A nanobody against elongation factor 1-beta

The surface that this nanobody covered on elongation factor 1-beta was a stretch of beta sheet and two neighboring loops, one carrying a proline and the other a phenylalanine. All structures here were computed, and every statement about binding is a prediction drawn from a modeled interface, with nothing measured.

Target sequence: MGITLIKIKLMPASPDANIEEIKRKAKEIIEANKGKSVSFEEQPIAFGLKAVIAGFEQNEDDGKLEPIEEGLRKIENVSSAEVTDMRRAFG

Starting nanobody: EVQVVESGGGLVQPGGSLRLSCAASGFTFTEVIIHTAWYRQAPGNQHERVAIIQDYGVNWYRDSVKGRFTISRDNAKNTGYLQMNSLKSEDTAVYYCATGLEDRGPYPSLETYWGQGTQVTVSS

A model of the two together, with the target as the first chain:
């Protein structure tokens, strides 16, 4: 019985992208695929682009990231979605 | 030391074409995401973002250049390009290349390197 802590970096396709809409759609996709405790950070990168770092928990028995990654890549104005951190949590 | 050098500017007639190059050198990161952008500034105006290419090949263009300008990169040469077609007098400006280096981890690096600029002049 284990919980995995996952961070996925979403890059917007445009400096004009609606970051709050990206977050809203990302939360829906993550929760639909049994992700829990969804959180977001914004990190400026360059040229007006801001990365959206989605953090969430997933039970190891539920652990299919592929549907989440694919769904996130389909969000309008998202150019990439990559897992950047994956750690097992204890407790 | 990271260096960025633009080239390819010049004088052209309206309707002409130029290709700008942005050569980046001096970095040794093995797992970085490379972004390239072109900016321009005409006398009396604020600088403006013209085009961005992200490492994944996704491009952004300001509306006034869409369909006429194409941004690209050759990762093997660490060189970005801006192909400018159907040039207009309002495209006259100094063009600056910027290269952004970003780590792939959860803590992206915000290192941005700029060239000195190359003049593009479009006139009859």
């Amino acid at each position: 019985m284990g919980i995995t802590l996952i961070k996925i970096k979403l890059m917007p396709a445009s400096p004009d992208a609606n970051i709050e809409e990206i977050k809203r759609k990302a939360k829906e996709i993550i929760e639909a695929n049994k992700g829990k405790s969804v959180s977001f950070e914004e990190q400026p990168i360059a040229f007006g682009l801001k990365a959206v770092i989605a953090g969430f928990e997933q039970n190891e028995d539920d652990g299919k990231l592929e549907p989440i990654e694919e769904g996130l890549r389909k969000i309008e104005n998202v150019s990439s979605a990559e897992v950047t951190d994956m750690r097992r949590a204890f407790g | 030391e990271v260096q960025v050098v633009e080239s390819g500017g010049g004088l052209v007639q309206p309707g002409g074409s130029l290709r700008l190059s942005c050569a980046a050198s001096g970095f040794t990161f093995t797992e970085v995401i490379i972004h390239t952008a072109w900016y321009r500034q005409a006398p009396g105006n604020q600088h403006e973002r013209v085009a961005i290419i992200q490492d994944y090949g996704v491009n952004w263009y300001r509306d006034s250049v869409k369909g006429r300008f194409t941004i690209s990169r050759d990762n093997a040469k660490n060189t970005g390009y801006l192909q400018m077609n159907s040039l207009k007098s309002e495209d006259t400006a100094v063009y600056y290349c910027a290269t952004g280096l970003e780590d792939r981890g959860p803590y992206p690096s915000l290192e941005t390197y700029w060239g000195q600029g190359t003049q593009v002049t479009v006139s009859s």

Residues are numbered sequentially along each chain, without an antibody numbering scheme. At the start, the target's F47 lay against binder residues H35, A37, Y39, R49, I52 and A98. The binder's CDR2 loop covered the target from P12 to P15 and around S79, while CDR3 reached across the strands bearing K9 and I45. Each mutant was made from the best design so far, called the parent, and compared with it.

G105H put a histidine in place of a CDR3 glycine that only grazed the target's T84. The substitution was predicted to reduce affinity for the target. The mutant could not be placed reliably, so its contacts were unknown, but the loop may have needed glycine's flexibility or small size.

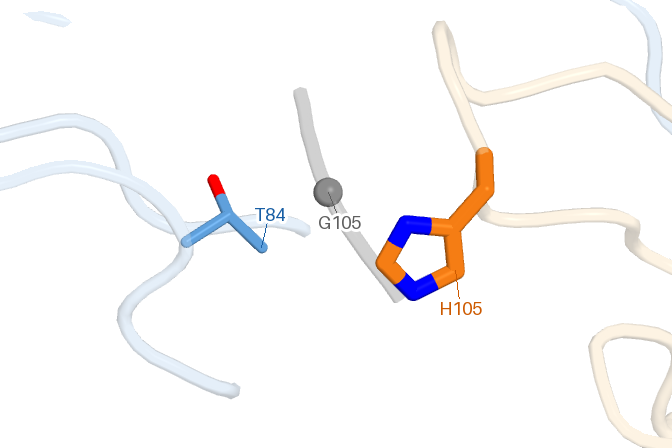
G105H overlaid on the parent's pose near target T84, with the old residue in gray, the new one in orange and the target's residues in blue. The close-ups each come from a single predicted structure, whose polar contacts are dashed; the text counts only contacts that most of the models share.

E102Y replaced a CDR3 glutamate that formed a salt bridge with the target's K9 and rested against I45. It was a predicted loss for binding, and no dependable pose emerged. Tyrosine carries no negative charge, so losing the pairing with the lysine was a likely cause.

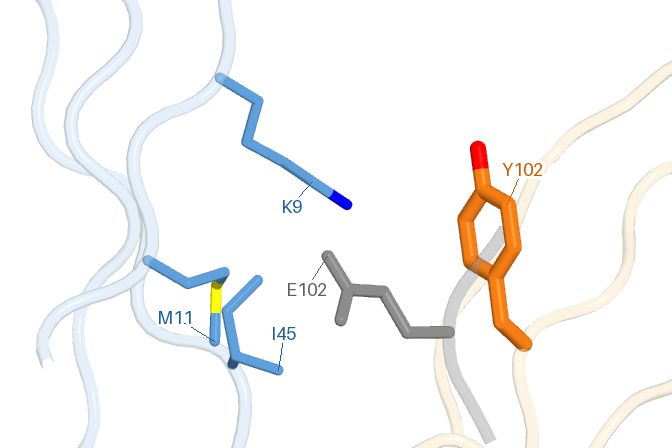
E102Y overlaid on the parent's pose, with target K9, M11 and I45.

W60S shrank a CDR2 tryptophan that hydrogen-bonded to the target's S14 and lay against both S14 and P15. In the model, it seemed to diminish affinity sharply. The binding geometry was left uncertain, though a serine would presumably cover little of the loop that the broad indole ring had covered.

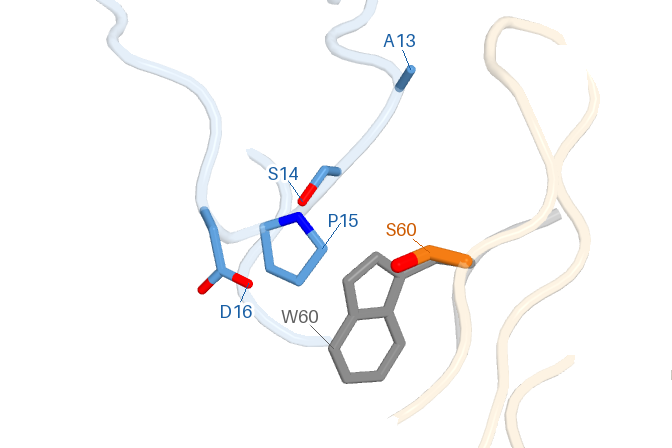
W60S overlaid on the parent's pose beside the target loop from A13 to D16.

W60F exchanged the same tryptophan, with its hold on target S14 and P15, for a smaller aromatic residue. The substitution was predicted to reduce affinity greatly, again without a trustworthy pose. An aromatic ring alone was apparently insufficient, perhaps because phenylalanine lacks both the reach of tryptophan and its hydrogen-bond donor.

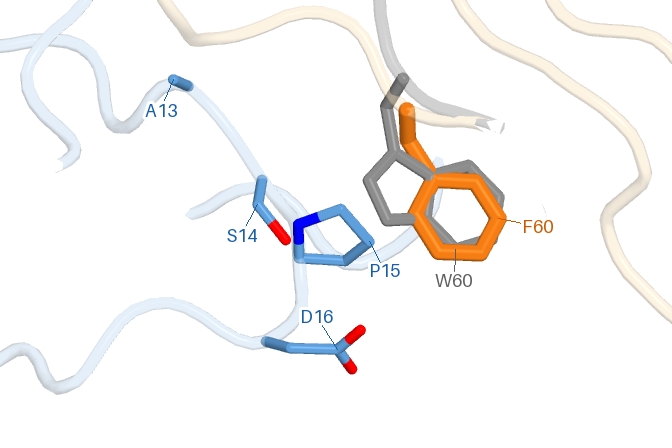
W60F overlaid on the parent's pose, with target A13, S14, P15 and D16.

N59T changed a CDR2 asparagine that had no consistent contact with the target. It was a predicted gain for binding, and this mutant became the parent. The threonine only brushed the target's A13, too little to explain the result. Its branched side chain may have steadied the backbone between binder residues V58 and W60, which both touched the target.

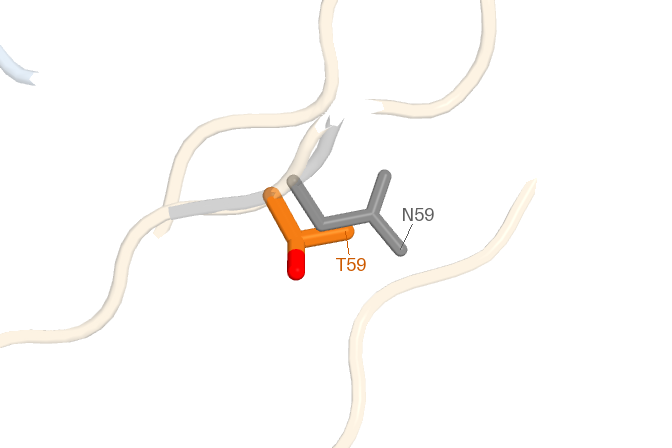
N59T in close-up, with no target residue near enough to be drawn.

P108H replaced a CDR3 proline that, in the new parent, leaned on the target's Q43 and hydrogen-bonded to it through the binder's backbone. It seemed to leave predicted affinity intact, and the parent was kept. The histidine also touched and bonded to Q43 and added a hydrogen bond to the backbone of target P44. Elsewhere, binder Y56 lost a hydrogen bond to target E82, which may have offset the addition.

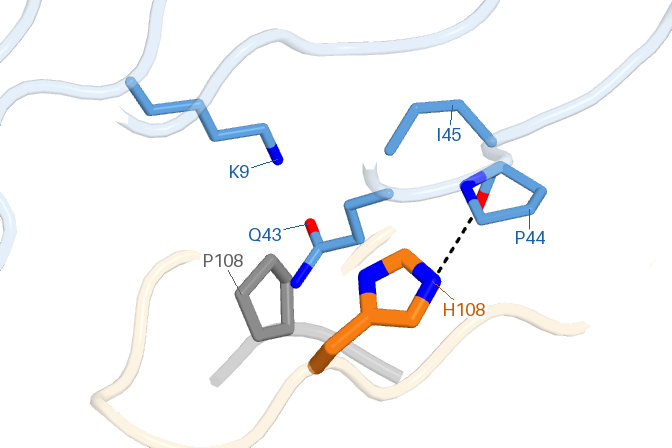
P108H with target K9, Q43, P44 and I45.

Q54D altered a CDR2 glutamine that hydrogen-bonded to the target's S79 and P12 backbone while resting against L49. The substitution was predicted to reduce affinity severely, and the model settled on no reliable pose. Aspartate is shorter and cannot donate a hydrogen bond as an amide can, so it probably broke these links while bringing a charge next to a leucine.

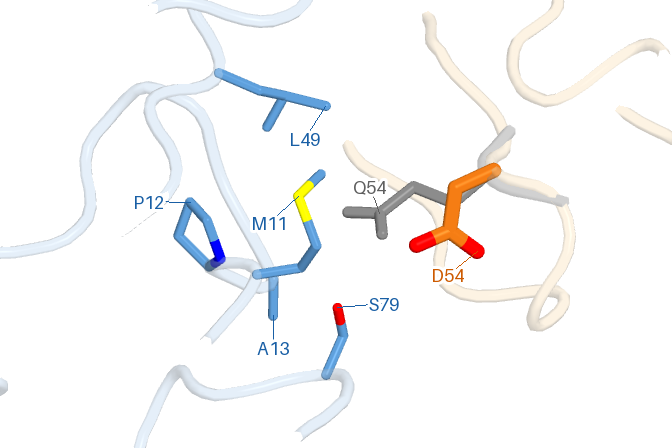
Q54D overlaid on the parent's pose among target M11, P12, A13, L49 and S79.

G100W put a tryptophan at a CDR3 glycine that had only glancing contact with the target's F47. It was computed to be binding-neutral and was not carried forward. The new ring lay against target I45, A46 and F47, but the binder lost the contacts of H35 with F47 and E102 with I45, along with the hydrogen bond from Y56 to E82. The added bulk appeared to trade old contacts for new ones.

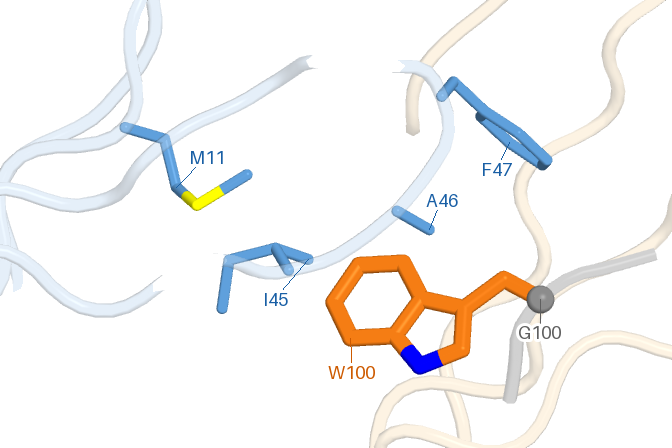
G100W with target M11, I45, A46 and F47.

E102F swapped the glutamate that paired with target K9 and touched I45 for a phenylalanine. It seemed to diminish modeled affinity. The ring found no lasting contact, and binder P108 lost its backbone hydrogen bond to target Q43 while binder L110 came away from A46. As with tyrosine, the likely lesson was that an aromatic ring could not stand in for the salt bridge.

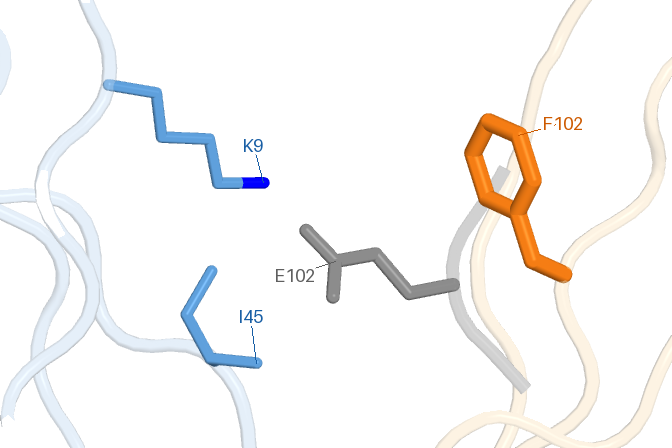
E102F with target K9 and I45.

L110I moved the branch point of a CDR3 side chain that sat against the target's I45 and A46. The substitution was predicted to enhance affinity for the target, and it joined N59T in the parent. The isoleucine touched only I45 in this model, so the contacts did not explain the gain. A better local fit or a steadier backbone was possible.

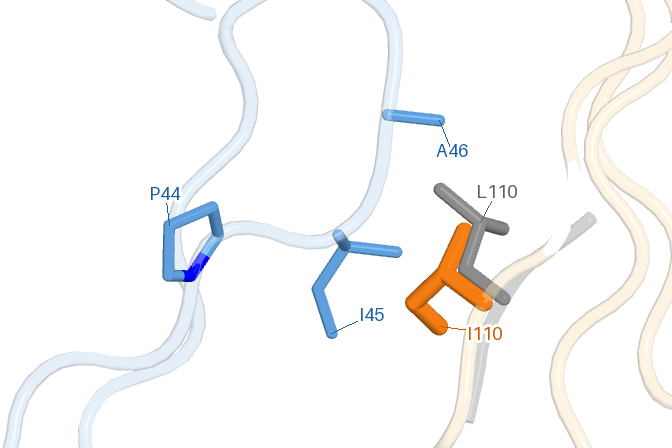
L110I with target P44, I45 and A46.

P108H was then made in the N59T/L110I parent, where the proline rested on the target's I45. It was again binding-neutral in the prediction, and proline stayed. The histidine lay against target Q43 and hydrogen-bonded to it, while binder Y107 lost a hydrogen bond to target K7. This looked like another roughly even exchange.

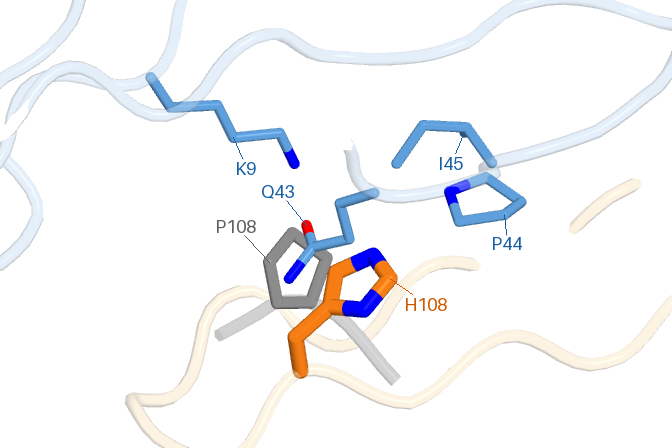
P108H in close-up beside target K9, Q43, P44 and I45.

I52F enlarged a CDR2 isoleucine nestled among the target's P15, F47 and L49. It seemed to diminish affinity in the model. Phenylalanine touched the same residues, so no missing partner accounted for the loss. The larger, flatter ring may simply have fitted that space less comfortably.

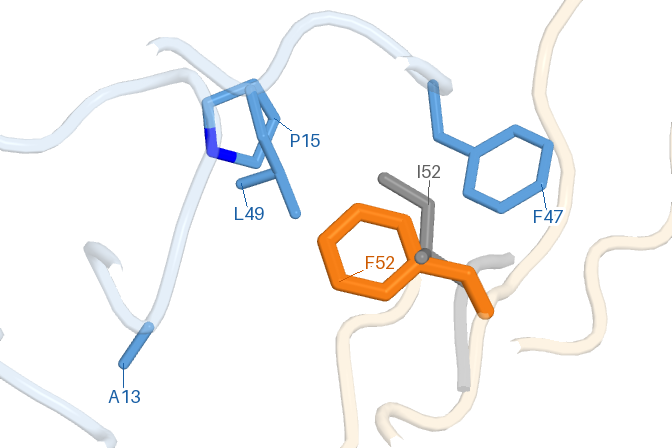
I52F with target A13, P15, F47 and L49.

A37I added bulk to a CDR1 alanine that lay directly against the target's F47. The substitution was predicted to reduce affinity drastically, and the mutant had no convincing placement on the target. Alanine probably left room for the phenylalanine ring, and isoleucine would have crowded it out.

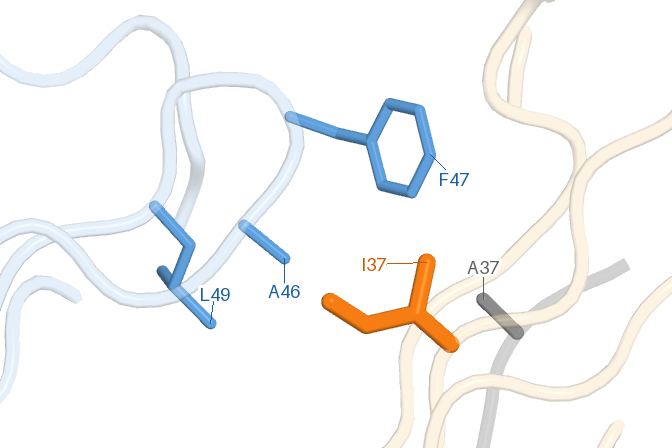
A37I with target A46, F47 and L49.

Y56N replaced a CDR2 tyrosine that hydrogen-bonded to the target's E82. It was a computed gain for binding and was carried forward, making the parent Y56N/N59T/L110I. The asparagine bonded to the backbone of target S79 instead. A short side chain meeting a relatively fixed backbone may have been more favorable than a long one meeting a mobile glutamate.

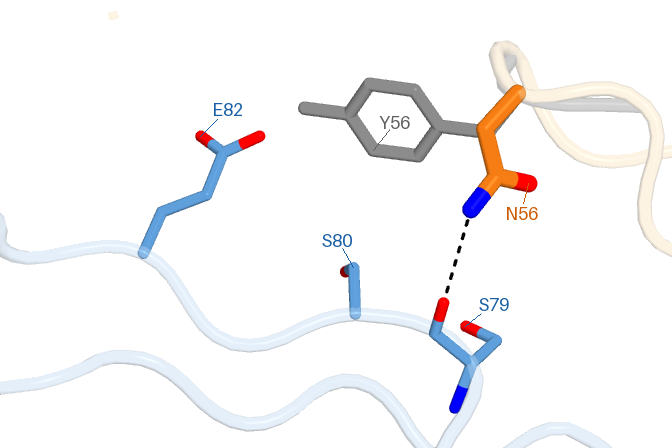
Y56N with target S79, S80 and E82.

Y107N shortened a CDR3 tyrosine that hydrogen-bonded to the target's K7 and E41 and also lay against E41. It seemed to leave predicted affinity intact, so the parent was unchanged. The asparagine made no persistent contact, suggesting that the tyrosine's bonds had added little, perhaps because water could satisfy those charged partners about as well.

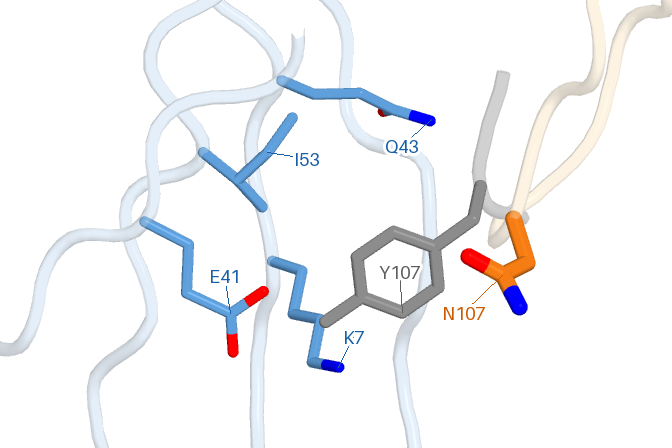
Y107N with target K7, E41, Q43 and I53.

Y107F kept that tyrosine's ring but removed the hydroxyl available to bond with target K7 and E41. The substitution was predicted to be neutral with respect to affinity and was not kept. Phenylalanine also had no stable contact with the target, supporting the idea that this position contributed little.

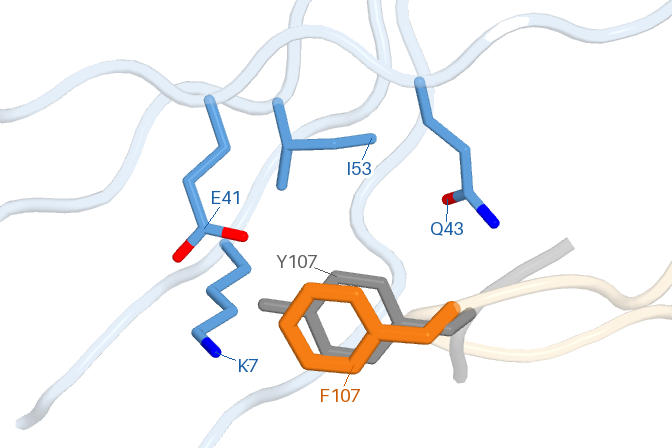
Y107F with target K7, E41, Q43 and I53.

W60N put a small amide in place of the CDR2 tryptophan, which in this parent covered target S14 and P15 and hydrogen-bonded to S14 and D16. It was a predicted loss for binding. Asparagine still touched S14 and P15 but made neither hydrogen bond, and binder I52 lost contact with target L49. Together with serine and phenylalanine, which were tried in a different parent, it suggested that this site favored a large ring and a donor in the same side chain.

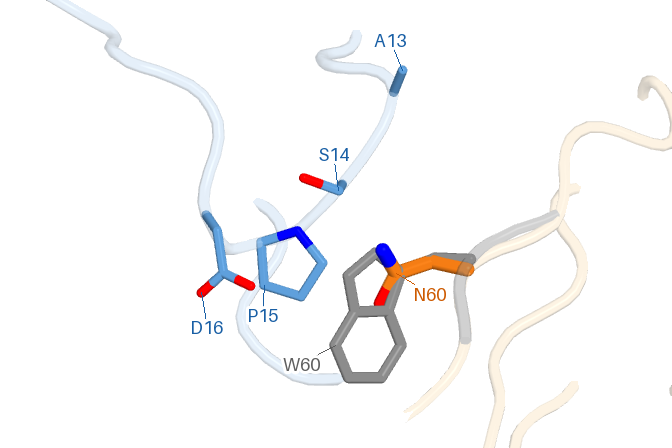
W60N with target A13, S14, P15 and D16.

The best design overall was Y56N/N59T/L110I. Its predicted binding was far better than that of the starting nanobody, and its interface was modeled with confidence.

Final nanobody: EVQVVESGGGLVQPGGSLRLSCAASGFTFTEVIIHTAWYRQAPGNQHERVAIIQDNGVTWYRDSVKGRFTISRDNAKNTGYLQMNSLKSEDTAVYYCATGLEDRGPYPSIETYWGQGTQVTVSS

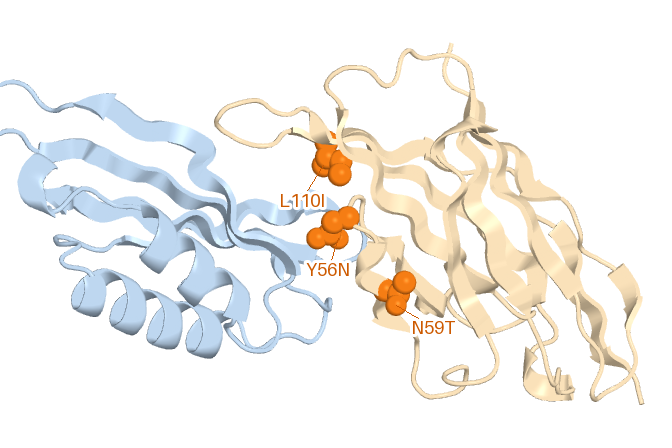
The whole final complex, with the target in pale blue, the binder in pale orange and the side chains that differ from the start as orange spheres.

The predictions favored a binder that surrounded the target's F47 without crowding it. Binder residues H35, A37, Y39, R49, I52, A98 and T112 lined that site in the final model, with a small alanine preferred at 37 and isoleucine preferred over an aromatic ring at 52. Along the target's P12 to D16 stretch, the models favored tryptophan at binder position 60 for packing and hydrogen bonding, and the long, neutral amide of glutamine at 54. Opposite the target's K9, they favored a negatively charged glutamate at 102.

Around those anchors, the predictions preferred an asparagine at binder position 56 that reached the target's backbone, and beta-branched residues at 59 and 110, though the reasons for that pair remained unclear. Positions 100, 107 and 108 tolerated the substitutions tried without benefiting, even where new contacts appeared. The changes to avoid, by these predictions, were adding bulk at 37 or 52, replacing W60, putting aspartate at 54, trading the charge at 102 for an aromatic ring, and exchanging the glycine at 105 for histidine.